Engineer: A lone tyrosine stands among the aliphatic and charged side chains of this site on the archaeal large ribosomal subunit protein uL23. Where does a 92-residue minibinder meet it?

The target is: MDPTEVIIRPVSSESALDRLERENKLTFIVSSKANKQIIKEAFEKLYGVKVKSVNTCITTSGEKKAIIRLEKEYSASELATKIGLL

The starting binder is: SRKTRELIFLIRFDKAHIKMAGRMIKETKAKLHEAKHVTHDKKAERKDRKKLRKYKKWRKRLKAELKELKIALKAQKALDKKNGYHHHHHHH

Analyst: The binder's first helix lies against that residue, Tyr47, and the target's Pro10, Phe28 and Ile83 to Leu85. Its second helix reaches Asp2, Thr4 and Leu46. Every structure and outcome here is computed, and none is measured.

Engineer: Is lysine in place of the binder's Arg12 worth keeping?

Analyst: No, predicted binding declines. Arg12, on the first helix, rests against the target's Gly84 and hydrogen-bonds to its backbone. The lysine variant has no reliable pose, which suggests positive charge alone is insufficient.

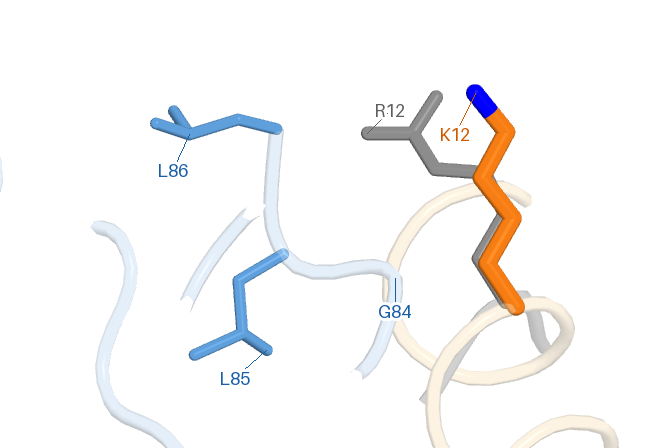
Lysine in place of Arg12 near Gly84, Leu85 and Leu86, with the old side chain gray, the new one orange and target residues blue. Only one of the repeated predictions is pictured each time, with dashes for its possible hydrogen bonds; the description keeps to bonds found in a majority of the models.

Engineer: How do tryptophan in place of Arg12 and tyrosine in place of its neighbour Phe13 affect the bound state?

Analyst: It is greatly destabilised in the prediction. Phe13 normally sits against the target's Arg9, Pro10, Phe28 and Leu85, a largely nonpolar patch that may not welcome a hydroxyl. The pose is uncertain, though, and neither substitution can be blamed alone.

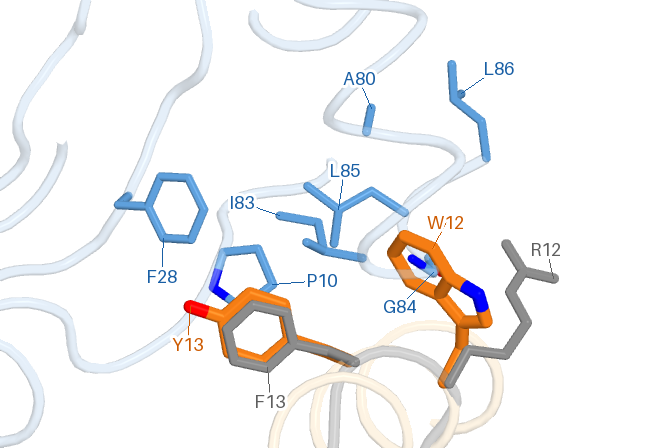
Tryptophan in place of Arg12 and tyrosine in place of Phe13, laid onto the earlier pose near Pro10, Phe28 and Ile83 to Leu86.

Engineer: Will isoleucine in place of Phe9, on the first helix, bind worse?

Analyst: No, it is predicted to bind far better, and becomes the current lead. Phenylalanine lies against the target's Pro10, Val11, Ser12 and Leu85, whereas isoleucine only grazes Pro10, Ser12, Gly84 and Leu85. Lighter contact doesn't explain the gain; perhaps a smaller side chain lets the helix settle.

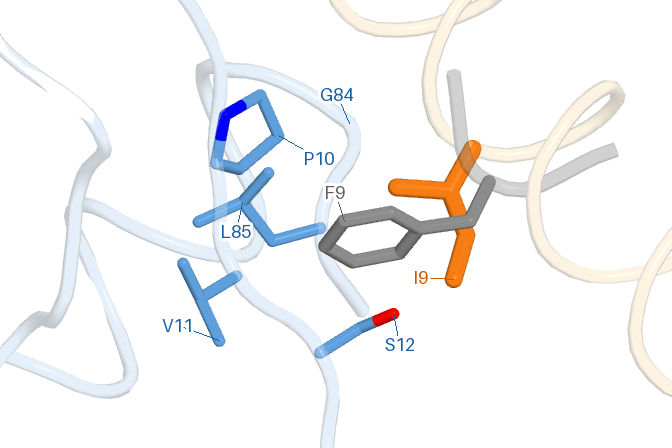
Isoleucine in place of Phe9 beside Pro10 to Ser12, Gly84 and Leu85.

Engineer: Are phenylalanine in place of Leu10 and glutamate in place of Lys51 worth adopting together?

Analyst: Yes, predicted binding improves, and both join the lead. On the first helix, Phe10 covers the target's Arg9 and Pro10, as leucine does. On the second, Lys51 has no steady partner, while Glu51 brushes the target's Lys45. A broader ring or complementary charge could help, but their effects can't be separated.

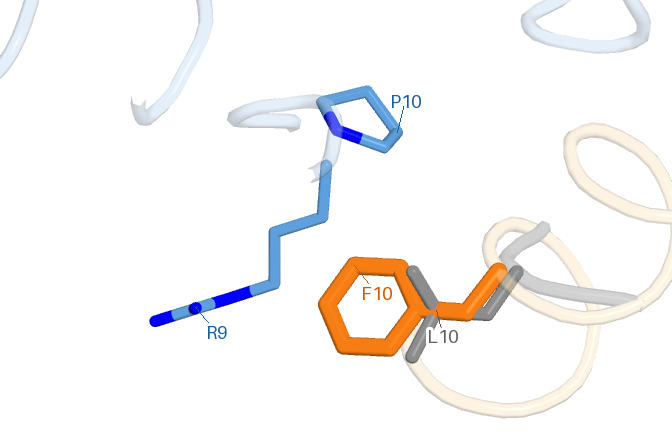
Phenylalanine in place of Leu10 beside Arg9 and Pro10.

Engineer: What does glycine in place of Ile9 do to the bound state?

Analyst: The modelled complex is greatly destabilised. In the current lead, Ile9 leans on the target's Leu85. Glycine only skims Gly84, and the binder's Arg12 loses its hydrogen bond there. Removing the side chain probably costs both packing and helix rigidity.

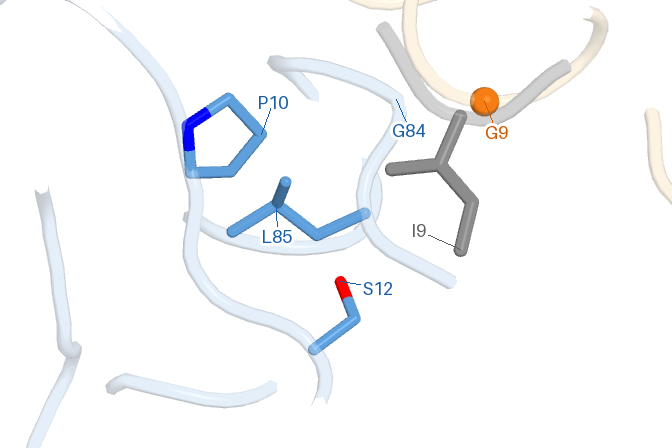
Glycine in place of Ile9 near Pro10, Ser12, Gly84 and Leu85.

Engineer: Is aspartate in place of Glu6, early in the first helix, going to bind worse?

Analyst: No, about equally in the prediction, so Glu6 stays. Either acid makes only glancing contact with the target's Ser12, so length seems unimportant here. The binder's Lys54 moves against the target's Asp2 without evident benefit.

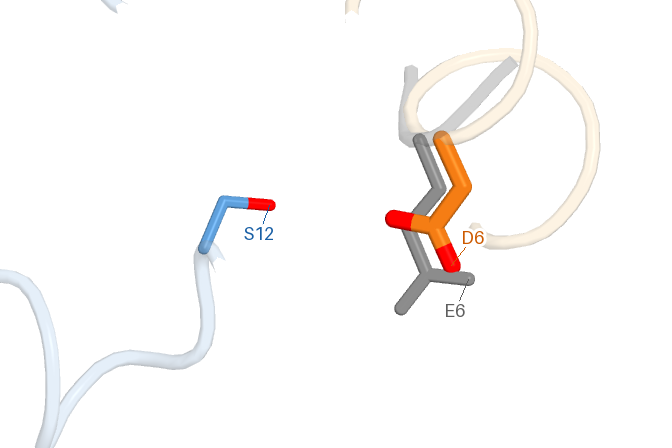
Aspartate in place of Glu6 beside Ser12.

Engineer: Would leucine in place of His17 be worth keeping?

Analyst: No, predicted binding declines sharply. From the first helix, His17 both lies against the target's Tyr47 and hydrogen-bonds to it. Leucine offers neither a ring nor a polar group, which may be why no dependable pose emerges.

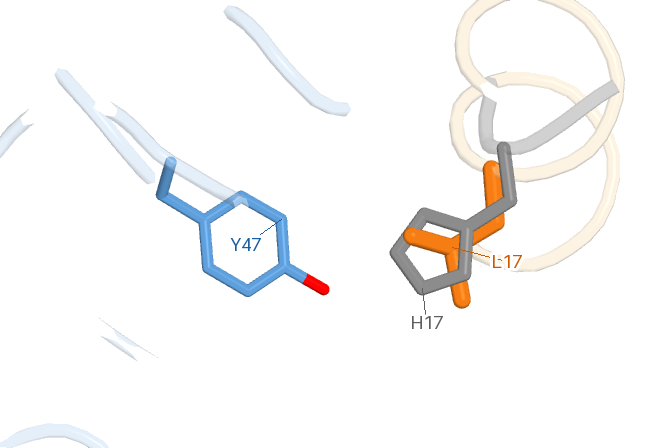
Leucine in place of His17 beside Tyr47.

Engineer: How would you characterise the bound state with leucine in place of Arg12?

Analyst: It is predicted to be much less stable. Leucine still meets the target's Gly84 but cannot hydrogen-bond to its backbone, and closer contact between the binder's Lys54 and Asp2 doesn't compensate. Nonpolar contact alone appears inadequate.

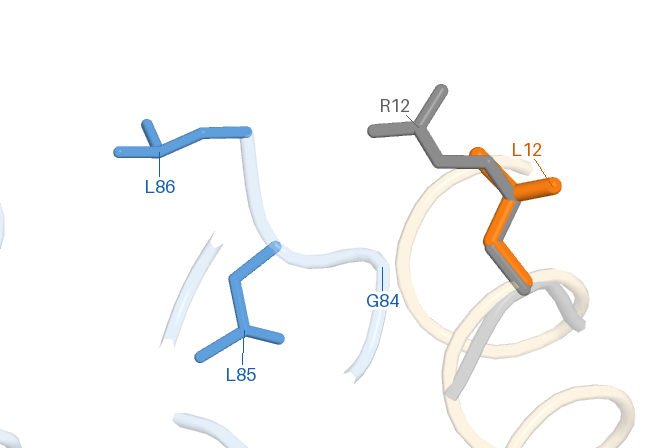
Leucine in place of Arg12 near Gly84, Leu85 and Leu86.

Engineer: Does glutamine in place of Lys54, on the second helix, bind worse?

Analyst: No, it is expected to bind better, and is carried forward. Lys54 forms a salt bridge with the target's Asp2 in the starting design but hardly reaches it in the current lead, while glutamine settles against it. The binder's His17 gains Ile83, Met24 gains Leu46, and Glu51 forms a salt bridge with Lys45, although Phe13 leaves Arg9. The benefit may come from this wider adjustment.

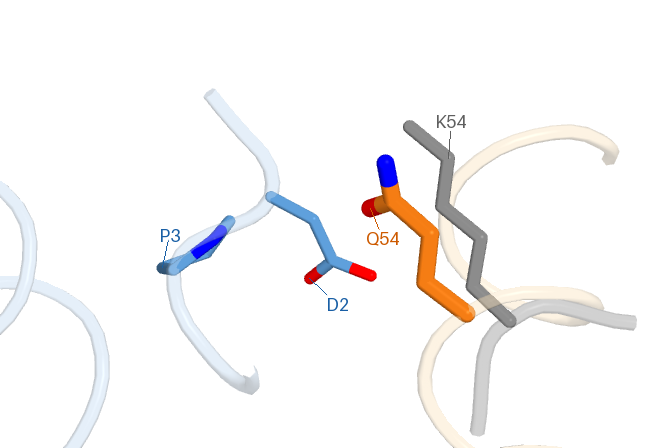
Glutamine in place of Lys54 beside Asp2 and Pro3.

Engineer: Is leucine in place of Arg61, further along that helix, worth adopting?

Analyst: No, computed binding declines. Arg61 hydrogen-bonds to the backbone of the target's Thr4. Leucine, shorter and nonpolar, finds no lasting contact, so the loss of that bond is the likely cost.

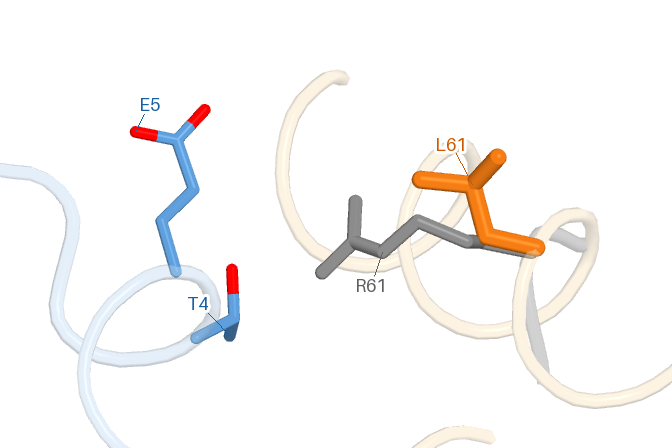
Leucine in place of Arg61 near Thr4 and Glu5.

Engineer: What happens to the bound state with lysine in place of Arg12 and lysine in place of Gln54?

Analyst: It is strongly destabilised in the model. Lys12 touches the target's Gly84 without arginine's hydrogen bond, while Lys54 forms a salt bridge with Asp2. The binder's Phe13 gains Arg9 and Met20 gains Leu46, but His17 loses Ile83 and Arg61 loses its bond to Thr4. Each lysine has separately fared worse than the residue it replaces, so both probably contribute.

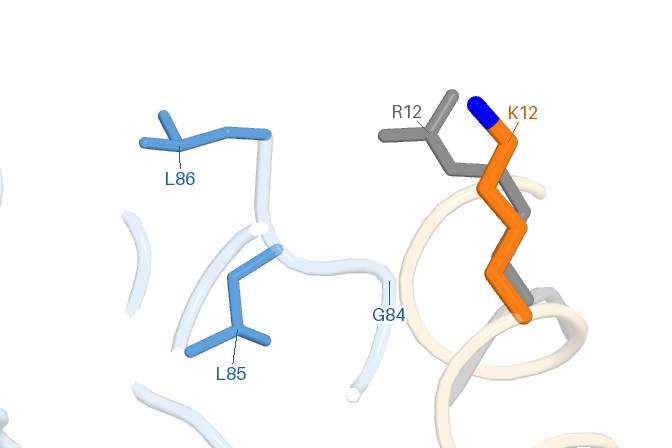
Lysine in place of Arg12 near Gly84, Leu85 and Leu86.

Engineer: Will methionine in place of Phe13 bind worse?

Analyst: Yes, far worse by prediction. Methionine keeps the ring's current partners, the target's Pro10, Phe28, Ile83 and Leu85, and adds Gly84. However, the binder's Phe10 loses Arg9, and His17 no longer packs against Tyr47 or Ile83. The rigid ring may help hold its neighbours in position.

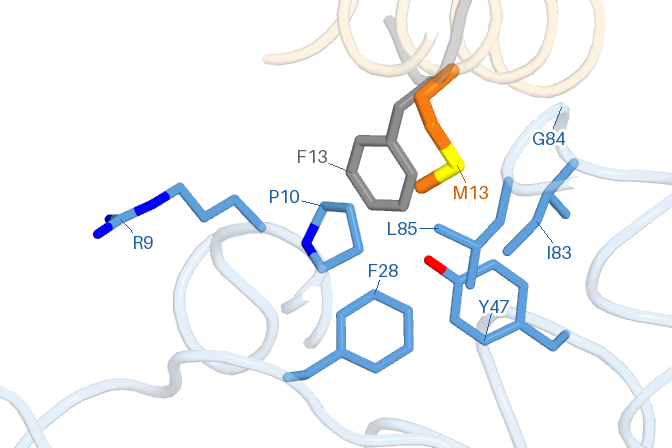
Methionine in place of Phe13 among Pro10, Phe28, Tyr47 and Ile83 to Leu85.

Engineer: Would isoleucine in place of Phe13 be worth keeping?

Analyst: No, predicted binding falls steeply. No trustworthy pose is available to inspect, but a short, branched side chain presumably cannot span the target's patch from Pro10 and Phe28 to Ile83 and Leu85 as a flat ring does.

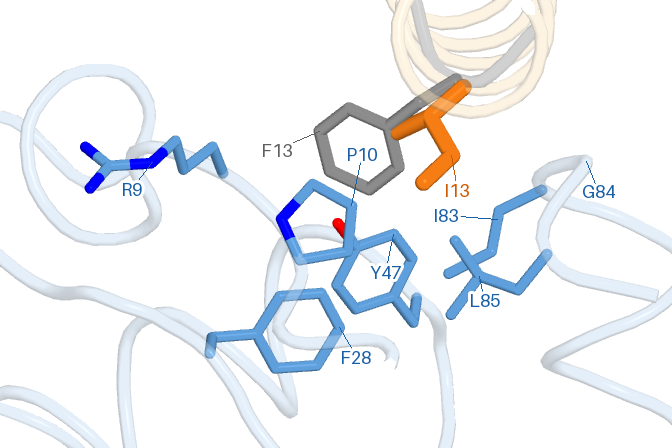
Isoleucine in place of Phe13, laid onto the earlier pose among Pro10, Phe28, Tyr47 and Ile83 to Leu85.

Engineer: How do lysine in place of Met24, on the first helix, and lysine in place of Gln54 affect the bound state?

Analyst: The prediction is that they destabilise it. Lys24 gives up methionine's nonpolar contact with the target's Leu46, though the binder's Met20 picks that residue up. Lys54 adds a salt bridge with Asp2, but the one between Glu51 and the target's Lys45 disappears. The effect of Lys24 alone remains unknown.

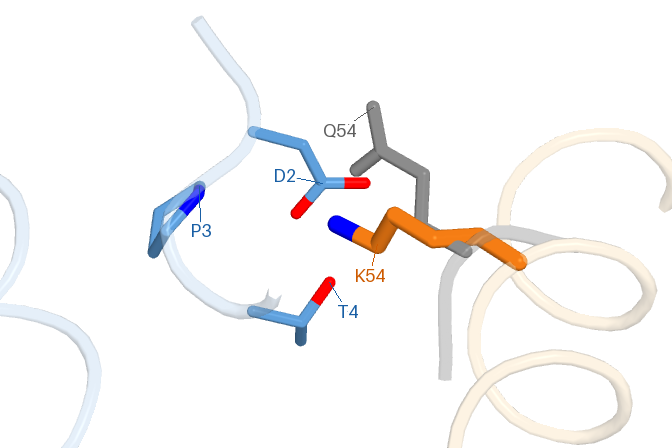
Lysine in place of Gln54 near Asp2, Pro3 and Thr4.

Engineer: Is arginine in place of Gln54 going to bind worse?

Analyst: Yes, worse in the model. Arginine also rests on the target's Asp2, and Met20 gains Leu46, but the binder loses the contacts of His17 with Ile83, Met24 with Leu46 and Glu51 with Lys45. As with lysine, a long positive side chain seems to suit the overall fit less well.

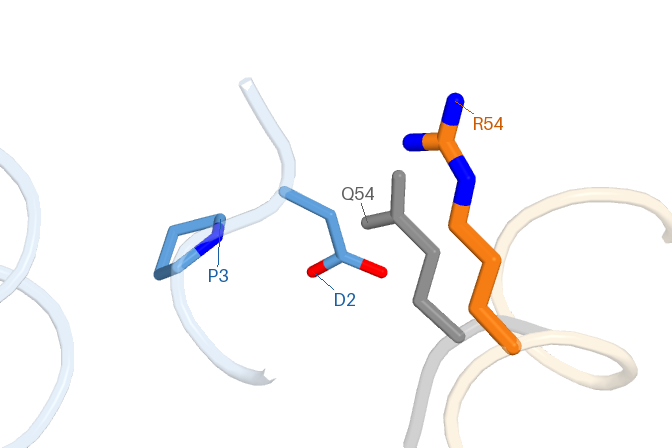
Arginine in place of Gln54 beside Asp2 and Pro3.

Engineer: Is histidine in place of Phe10 worth adopting?

Analyst: Not especially; predicted binding barely changes, so Phe10 stays. Histidine keeps the target's Arg9 but loses Pro10, while the binder's Ile9 gains Ser12 and Arg61 gains a hydrogen bond to Thr4. These shifts may roughly cancel.

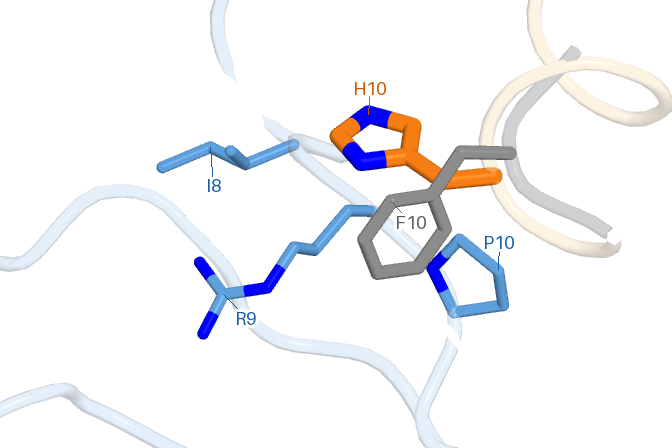
Histidine in place of Phe10 near Ile8, Arg9 and Pro10.

Engineer: How does the bound state respond to arginine in place of Tyr55, on the second helix?

Analyst: It is predicted to be greatly destabilised. Tyrosine lies against the target's Thr4, whereas arginine forms a salt bridge with Asp2. The binder's Gln54 loses Asp2, and Glu51 loses its bridge to Lys45. The new charge pair apparently costs more than it supplies.

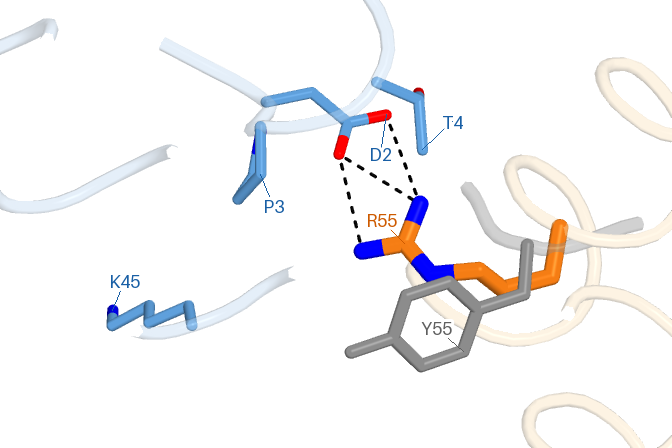
Arginine in place of Tyr55 near Asp2, Pro3, Thr4 and Lys45.

Engineer: Which design comes out best overall?

Analyst: The one carrying Ile9, Phe10, Glu51 and Gln54. It is predicted to bind far better than the starting design, and its interface is modelled with confidence.

Its sequence is: SRKTRELIIFIRFDKAHIKMAGRMIKETKAKLHEAKHVTHDKKAERKDRKELRQYKKWRKRLKAELKELKIALKAQKALDKKNGYHHHHHHH

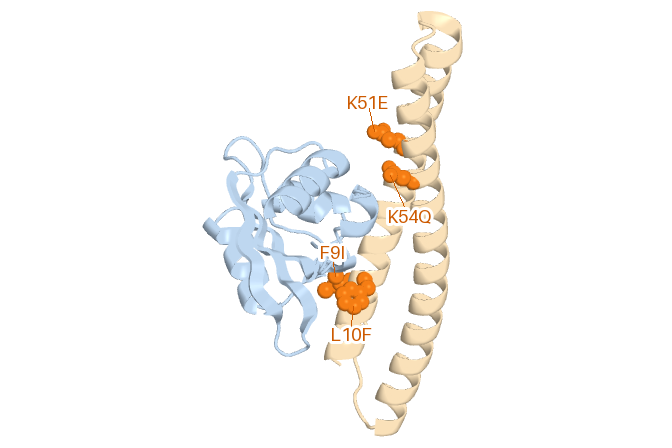
The whole final complex, with the target pale blue, the binder pale orange and side chains that differ from the start as orange spheres.

Engineer: So what does this target want from a binder?

Analyst: On the binder's first helix, the predictions favor Arg12 bonding to the target's Gly84 backbone, Phe13 filling the nonpolar patch around Pro10 and Phe28, and His17 pairing with Tyr47. Isoleucine suits position 9 better than phenylalanine or glycine, despite light contact. Position 10 accepts either phenylalanine or histidine, and position 6 either acid. The binder's Ala16, Met20, Met24 and Trp58 add nonpolar contact with Ile83, Tyr47 and Leu46, though none is tested alone.

On the second helix, they favor neutral Gln54 against the target's Asp2, Tyr55 against Thr4, and Arg61 bonding to the Thr4 backbone. Glu51 complements Lys45, although its own contribution is not isolated. They argue against trading hydrogen-bonding side chains for leucine, replacing the Phe13 ring with an aliphatic chain, or placing positive charge at 54 or 55 simply because Asp2 is near.